Interviewer: The target is the sulfur reduction protein DsrE from Burkholderiales: MKKTVIIQLWQASTQAPQLAATPFFFAAAAAAMDMDVEIHALGASVELFIQDNPARHQTIPPMNRRLSDFIDDAIRAGAKIHACSTAMRDRQLVKEDMIAEFGEIIGMVTMLDRATGDGVTVMTF

The starting nanobody, numbered sequentially along its chain, is: EVQLVESGGGLVQPGGSLRLSCAASGFSIGGVQRIGWVRRAPGKGEELVARIHPKYGLTYYADSVKGRFTISADISKNTAYLQMNSLRVEDTAVYYCAREDYDYDTGTDTMIWGQGTLVTVSS

Predicted structure:
């Protein structure tokens, strides 16, 4: 039976790029361990997935990789990206504003239901 | 009173430039999903020319205007702008400022239109 990891993004944002890379590294590692990986963006973290946002491409020491490279690695490894509907509405964002690999806009009740499911581990960044 | 008021249209020769303005009232353009211009030319129907997400600066341009037109928004002045360069006779149309919102609850798009401003490009 596959384990499920939900990685919640709360403080990881384009405004705090030093906080933003680690959750995607965890997501890629979990997917490589054959886990089902969902990334749930909350609040300002939704901005990490806005199409053509140059802040996504900031370099992050010490390896000087771009933040988008970490995000792309997690997606390539199989992580699914979802965003809180409240966060999207508060920012006037619609799905067409987001990167092509973006998944679903889901409500907080659905996020909580998934987070409390059997075999689910939640990590919040 | 939600209103969009266009200005800056007129008569111009091919190759010329115009700048359209769309002043919003009754709401902040910083709070809308999309604002932009739709044009109507005789025999061509409606065409979405350009739109912008004012908060994030995300833009779209019709293929027919890419490289010649630039849309921008100034949230502090509550105004969107369309800079039209290298104008062609084919750009002759009435240009309407429009606010577009997608309602996730109903699954529908809604549009709020301005009165339109005429742009005529001729020799």
């Amino acid at each position: 039976m596959k384990k499920t990891v939900i990685i919640q993004l709360w403080q990881a944002s384009t405004q705090a790029p030093q906080l933003a890379a680690t959750p995607f590294f965890f997501a890629a590692a979990a997917a490589a361990m054959d886990m089902d990986v969902e990334i749930h963006a909350l609040g300002a973290s939704v901005e990490l997935f806005i199409q053509d946002n140059p802040a996504r491409h900031q370099t992050i020491p010490p390896m000087n990789r771009r933040l988008s490279d970490f995000i792309d690695d997690a997606i390539r490894a199989g992580a699914k990206i979802h965003a809180c509907s409240t966060a999207m509405r508060d920012r006037q964002l619609v799905k067409e504003d987001m990167i092509a690999e973006f998944g679903e806009i889901i409500g907080m009740v659905t996020m909580l239901d998934r987070a409390t499911g059997d075999g689910v581990t939640v990590m919040t960044f | 009173e939600v209103q969009l008021v266009e200005s800056g249209g007129g008569l111009v020769q091919p190759g010329g430039s115009l700048r359209l303005s769309c002043a919003a009232s009754g709401f902040s353009i910083g709070g809308v999903q999309r604002i932009g211009w739709v044009r109507r030319a005789p025999g061509k129907g409606e065409e979405l020319v350009a739109r912008i997400h004012p908060k994030y600066g995300l833009t779209y341009y019709a293929d027919s205007v890419k490289g010649r037109f630039t849309i921008s928004a100034d949230i502090s002045k509550n105004t969107a702008y369309l800079q039209m360069n290298s104008l062609r006779v084919e750009d002759t149309a009435v240009y309407y400022c429009a606010r577009e919102d997608y309602d996730y609850d109903t699954g529908t798009d809604t549009m709020i239109w301005g009165q339109g401003t005429l742009v005529t490009v001729s020799s």

Designer: All the structures and outcomes discussed here are computed predictions, not laboratory measurements.

Interviewer: The first mutant combines Arg51→Tyr and Tyr56→Thr in the binder's CDR2. How does it fare?

Designer: It is a poorer predicted binder, so the start remains the parent sequence. There, Arg51 forms a salt bridge with target Glu96, while Tyr56 hydrogen-bonds to target Glu47 and lies against Glu47, Ile50, Arg91 and Leu93. The mutant cannot be placed reliably on the target. Losing either the charge or the broad ring could be responsible.

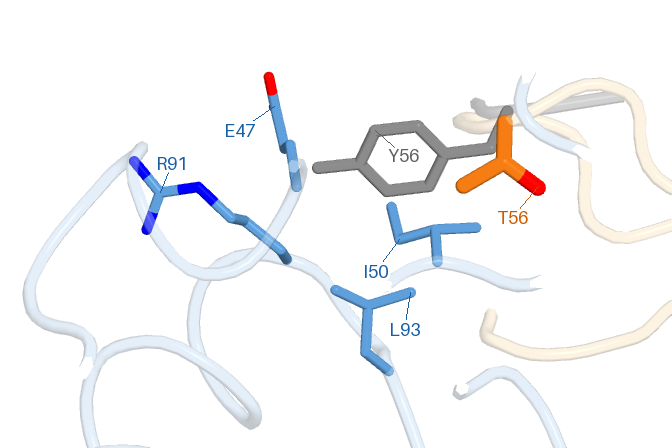
Tyr56→Thr is overlaid on the parent pose, with the old side chain gray, the new one orange, and target Glu47, Ile50, Arg91 and Leu93 blue. Here and below, any dashes link polar atoms that lie close in one sampled model; a bond that most other predictions lack is treated as absent in the text.

Interviewer: What about Leu58→Ile, also in CDR2?

Designer: It scores level with the parent sequence and is not kept. Both isomers rest against target Ile50 and Asp97. Isoleucine also reaches target Gln51, while binder Arg34 loses its salt bridge to Asp97.

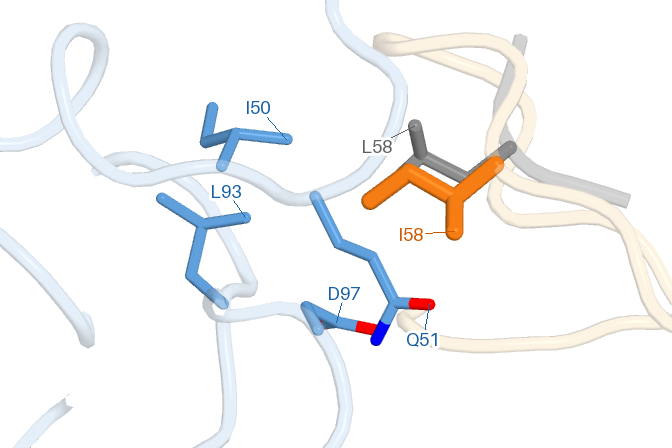
Leu58→Ile is shown with target Ile50, Gln51, Leu93 and Asp97.

Interviewer: And Asp101→Ile in CDR3?

Designer: That mutant is predicted to bind better and becomes the parent sequence. The aspartate has no stable target contact, and isoleucine only grazes target Gln92, so direct contact explains little. More changes in CDR1: binder Val32 now meets target Arg91 and Gln92, and binder Arg34 hydrogen-bonds to the Gln92 backbone. Meanwhile, binder Gln33 loses its packing against Gln92 and Val94, and binder Tyr104 leaves Val94. The benefit may come from how the loops settle.

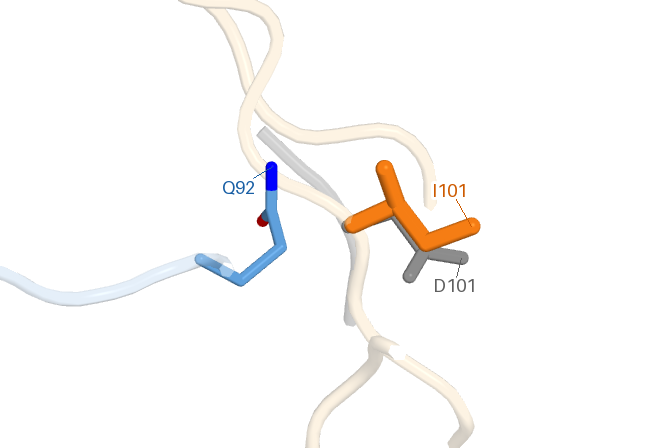
Asp101→Ile appears beside target Gln92, with the old binder laid onto the new pose.

Interviewer: What does Tyr56→Arg do?

Designer: It scores far below the parent sequence and is dropped. No dependable pose emerges. Arginine could in principle pair with target Glu47, but it probably cannot replace the ring's fit against target Ile50 and Leu93, and it would bring positive charge near target Arg91.

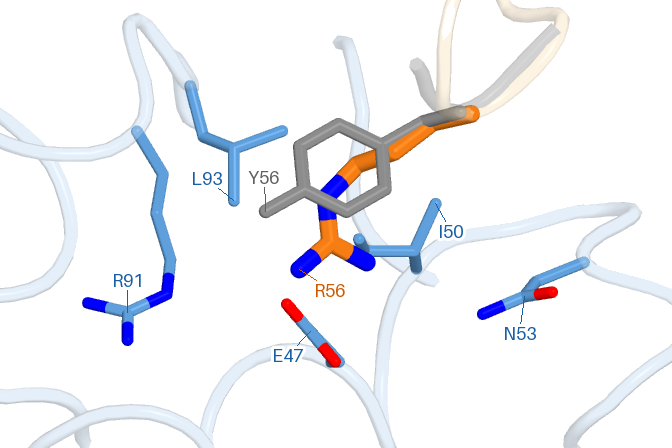
Tyr56→Arg is overlaid on the parent pose among target Glu47, Ile50, Asn53, Arg91 and Leu93.

Interviewer: Suppose Val32→Asn in CDR1 comes together with Leu58→Ile.

Designer: The result is a better predicted binder, and both mutations carry forward. Valine simply rests against target Arg91 and Gln92. Asparagine lies against Asp90 and Arg91 and hydrogen-bonds to the Asp90 backbone, which valine's side chain cannot do. Binder position 58 keeps the same neighbors. Since Leu58→Ile alone makes little difference in the starting design, Asn32 is the likelier source of the gain.

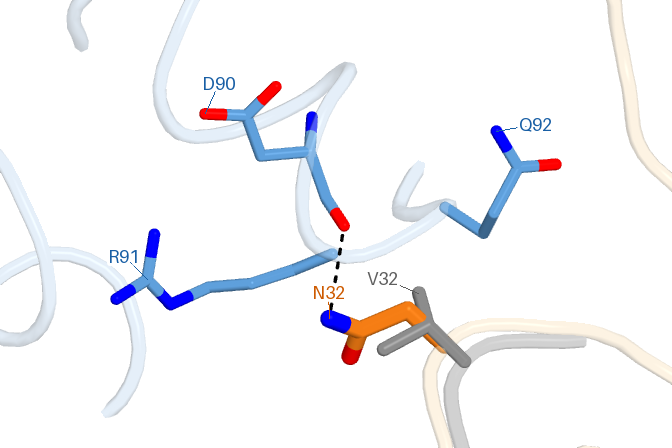
Val32→Asn is shown with target Asp90, Arg91 and Gln92.

Interviewer: How does Ile101→Glu compare?

Designer: It is predicted to bind about equally well, and Ile101 stays. Either side chain just brushes target Gln92. Because glutamate restores the negative charge at no evident cost, charge removal is an unlikely explanation for the earlier gain. Something particular to aspartate, perhaps its effect on loop shape, fits better.

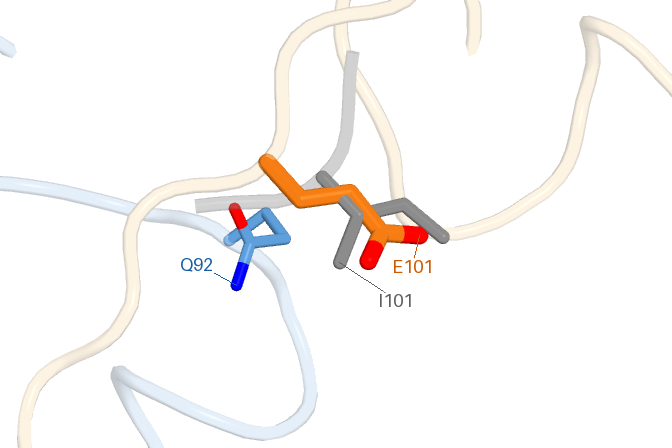
Ile101→Glu appears next to target Gln92.

Interviewer: What happens with Asn32→Ser plus Asp105→Glu in CDR3?

Designer: The pair scores about the same as the parent sequence, which stands. Serine preserves the hydrogen bond to the target's Asp90 backbone and the contact with Arg91, suggesting that another small polar residue can serve here. Glu105 loses the salt bridge that Asp105 makes with target Arg89. That bridge may contribute little, or the two mutations may offset each other.

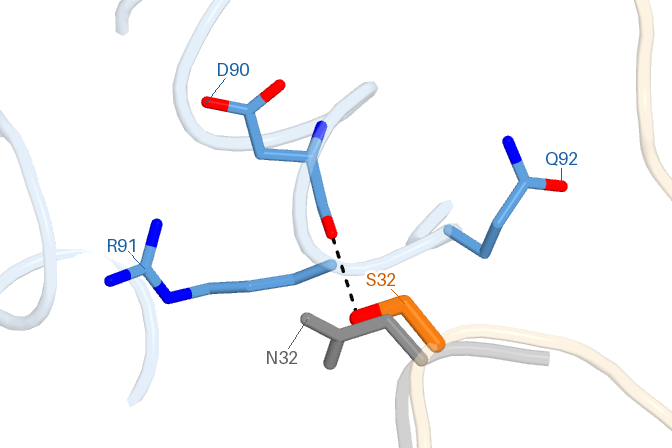
Asn32→Ser is drawn with target Asp90, Arg91 and Gln92.

Interviewer: And Glu100→Ile, also in CDR3?

Designer: This mutant scores above the parent sequence and replaces it. Glutamate makes no lasting contact with the target, and isoleucine only skims target Gln92, so the contacts do not explain the improvement. An effect on the conformation of CDR3 is possible.

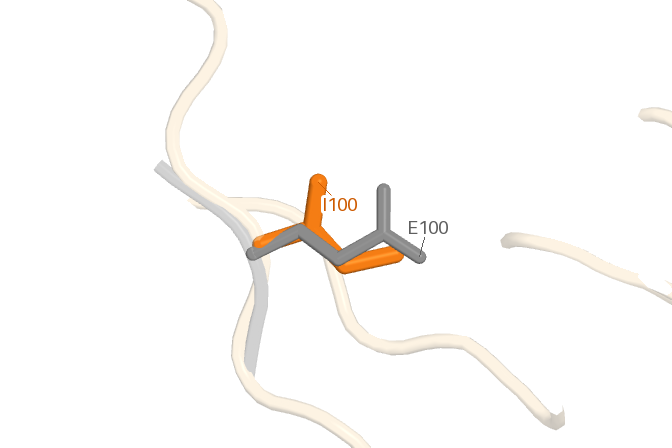
Glu100→Ile is shown with no target residue near enough to draw.

Interviewer: What comes of Tyr56→Lys?

Designer: It is a far poorer predicted binder and is set aside. Lysine does form a salt bridge with target Glu47, but it gives up the ring's packing and puts its charge close to target Arg91. Binder Arg34 also loses its bonds to target Gln92 and Asp97, although binder Tyr104 picks up target Met88. Together with the arginine and threonine mutants, this suggests that the site needs tyrosine's broad, uncharged surface as well as a partner for Glu47.

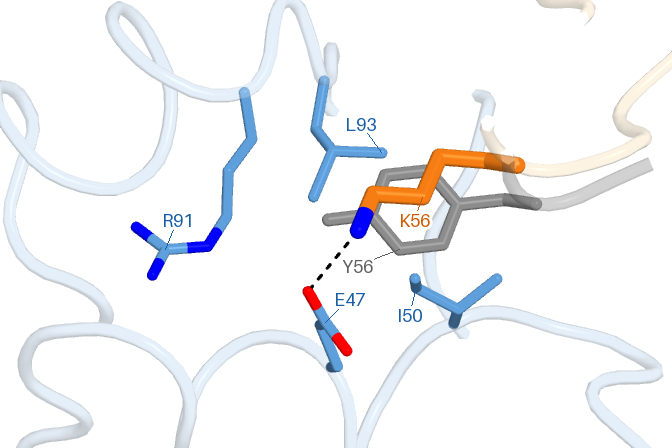
Lysine and tyrosine are compared for Tyr56→Lys among target Glu47, Ile50, Arg91 and Leu93.

Interviewer: How about Ile101→Tyr?

Designer: Predicted binding is essentially unchanged, so isoleucine remains. The ring lies more fully against target Gln92 than isoleucine does, but the added contact brings no clear advantage.

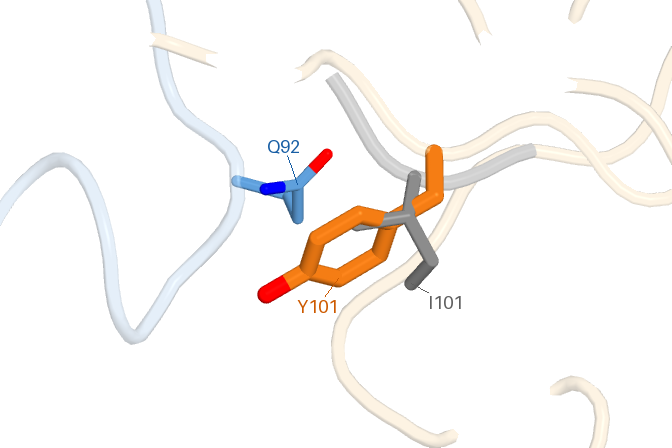
Ile101→Tyr is shown beside target Gln92.

Interviewer: And Ile101→Val?

Designer: It scores on a par with the parent sequence and is not adopted. Valine is one carbon smaller and has the same glancing contact with target Gln92, so that carbon seems dispensable.

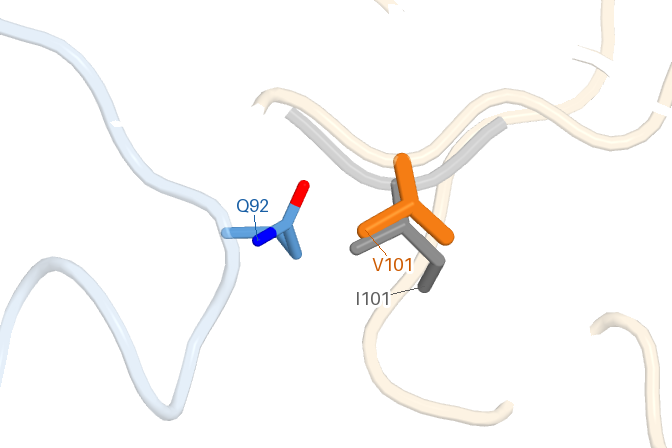
Ile101→Val is drawn with target Gln92.

Interviewer: What about Gln33→His in CDR1 with His53→Asn in CDR2?

Designer: That combination is predicted to bind worse, and neither mutation is kept. Binder His53 hydrogen-bonds to the target's Arg91 backbone and sits against Gln92, whereas the shorter asparagine scarcely reaches either. Position 33 loses only a faint contact with Gln92. Binder Arg34 again lets go of target Gln92 and Asp97, while binder Tyr104 gains target Met88. The contacts point toward position 53, but the pair does not isolate it.

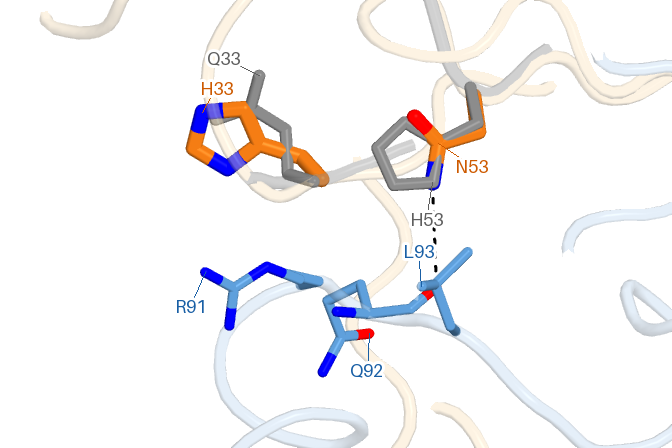
His53→Asn and Gln33→His appear with target Arg91, Gln92 and Leu93.

Interviewer: Where does Ile101→Phe land?

Designer: It is a comparable predicted binder, leaving the parent sequence as it is. Like tyrosine, phenylalanine turns a light touch on target Gln92 into fuller packing. With branched, aromatic and glutamate side chains all scoring alike, that contact appears to matter little.

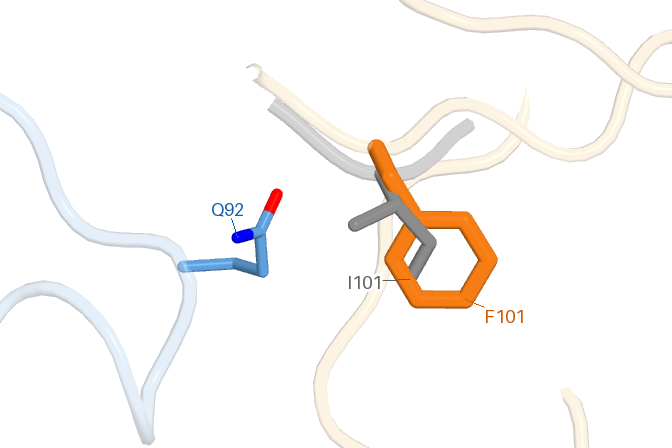
Ile101→Phe is shown next to target Gln92.

Interviewer: What does Tyr104→Phe do in CDR3?

Designer: It roughly ties with the parent sequence, so tyrosine stays. Both rings lean on target Arg89, and phenylalanine also meets target Val94. The hydroxyl seems unnecessary here.

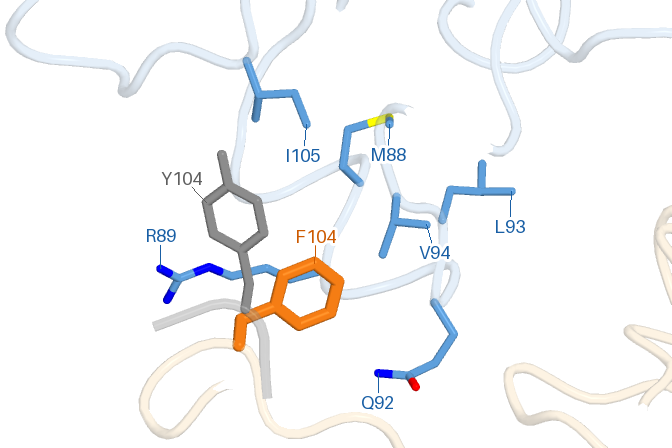
Tyr104→Phe is drawn with target residues including Met88, Arg89 and Val94.

Interviewer: And His53→Trp?

Designer: It scores below the parent sequence, and histidine is retained. Tryptophan contacts target Gln92 and Leu93 but lacks the hydrogen bond to the Arg91 backbone. Nearby, binder Asn32 loses packing with target Asp90, Arg34 its bond to the target's Gln92 backbone, and Tyr56 its contact with target Arg91. A new salt bridge from binder Lys55 to target Glu47 and a contact from binder Ile58 to target Asp52 do not make up the difference. Since both a larger and a smaller replacement lose the backbone bond, histidine probably has the size and geometry this spot needs.

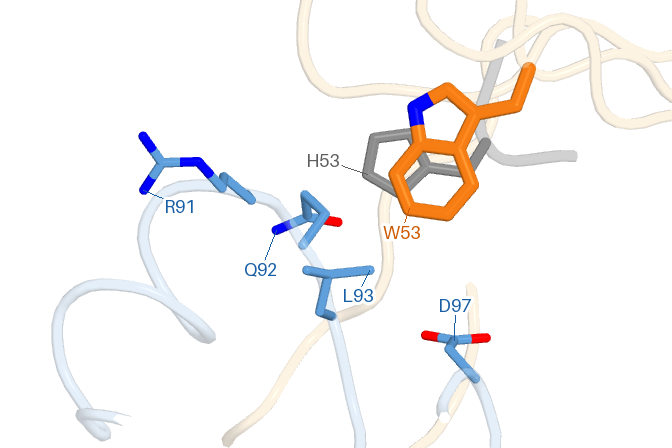
His53→Trp is shown with target Arg91, Gln92, Leu93 and Asp97.

Interviewer: How does Arg34→Thr in CDR1 fare alongside Tyr102→Gln in CDR3?

Designer: The mutant is predicted to bind far worse and is discarded. Arginine reaches both the target's Gln92 backbone and the charge of Asp97, while short, neutral threonine holds no stable contact. Position 102 keeps its hydrogen bond to target Gln92, which uses the binder's backbone, but loses the ring's packing against target Val94. Either loss, or both, could account for the drop.

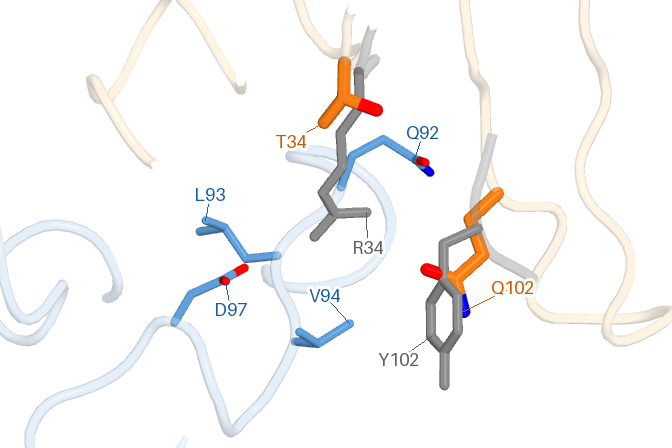
Tyr102→Gln and Arg34→Thr appear with target Gln92, Leu93, Val94 and Asp97.

Interviewer: What about the reversal Ile58→Leu?

Designer: It scores much like the parent sequence, which keeps Ile58. Either isomer sits against target Ile50 and Asp97. This supports crediting Val32→Asn for the gain when those mutations arrive together.

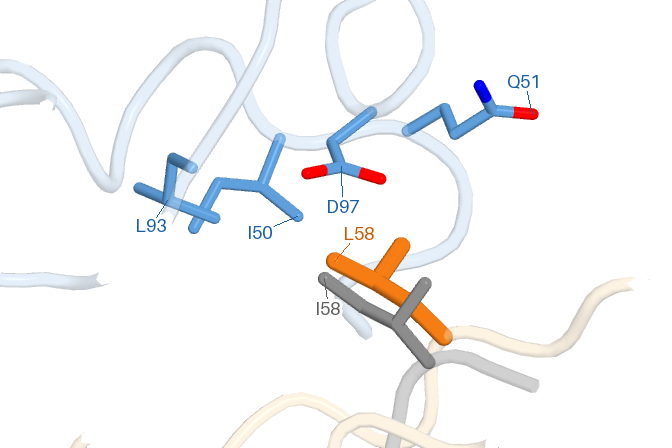
Ile58→Leu is drawn with target Ile50, Gln51, Leu93 and Asp97.

Interviewer: Which design comes out best overall?

Designer: The one carrying Val32→Asn, Leu58→Ile, Glu100→Ile and Asp101→Ile. It is a far better predicted binder than the start, with a confidently modelled interface. Its sequence is: EVQLVESGGGLVQPGGSLRLSCAASGFSIGGNQRIGWVRRAPGKGEELVARIHPKYGITYYADSVKGRFTISADISKNTAYLQMNSLRVEDTAVYYCARIIYDYDTGTDTMIWGQGTLVTVSS

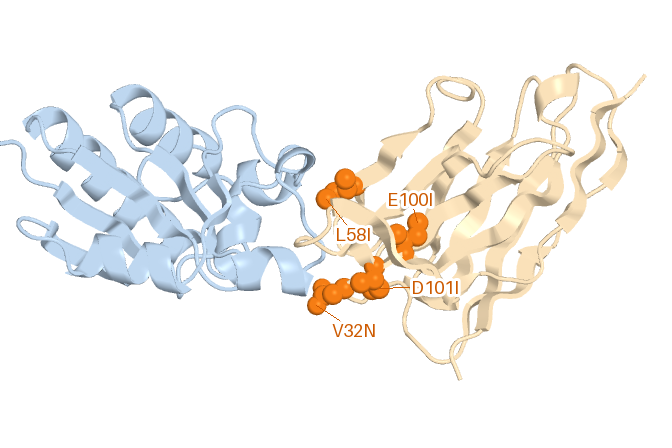
The whole final complex shows the target in pale blue, the binder in pale orange, and the side chains that differ from the start as orange spheres.

Interviewer: So what does this target want from a binder?

Designer: The predictions favor hydrogen bonds to the target's backbone from Asp90 through Gln92. On the binder, these come from a small polar residue at 32, histidine at 53 and arginine at 34, which also pairs with target Asp97. They favor tyrosine at 56, bonding to target Glu47 and covering Ile50, Arg91 and Leu93. Around that core, leucine or isoleucine serves at 58, and tyrosine or phenylalanine at 104. Binder Tyr102 against target Val94 is worth keeping, though its own contribution is not isolated, and the need for Asp105 is uncertain.

In CDR3, the predictions prefer isoleucine to glutamate at 100 and accept every tested replacement for aspartate at 101. They disfavor a positive charge at 56, tryptophan's bulk at 53, and combinations that strip away the contacts of His53 or Arg34. A new salt bridge is not expected to compensate for disrupting that core.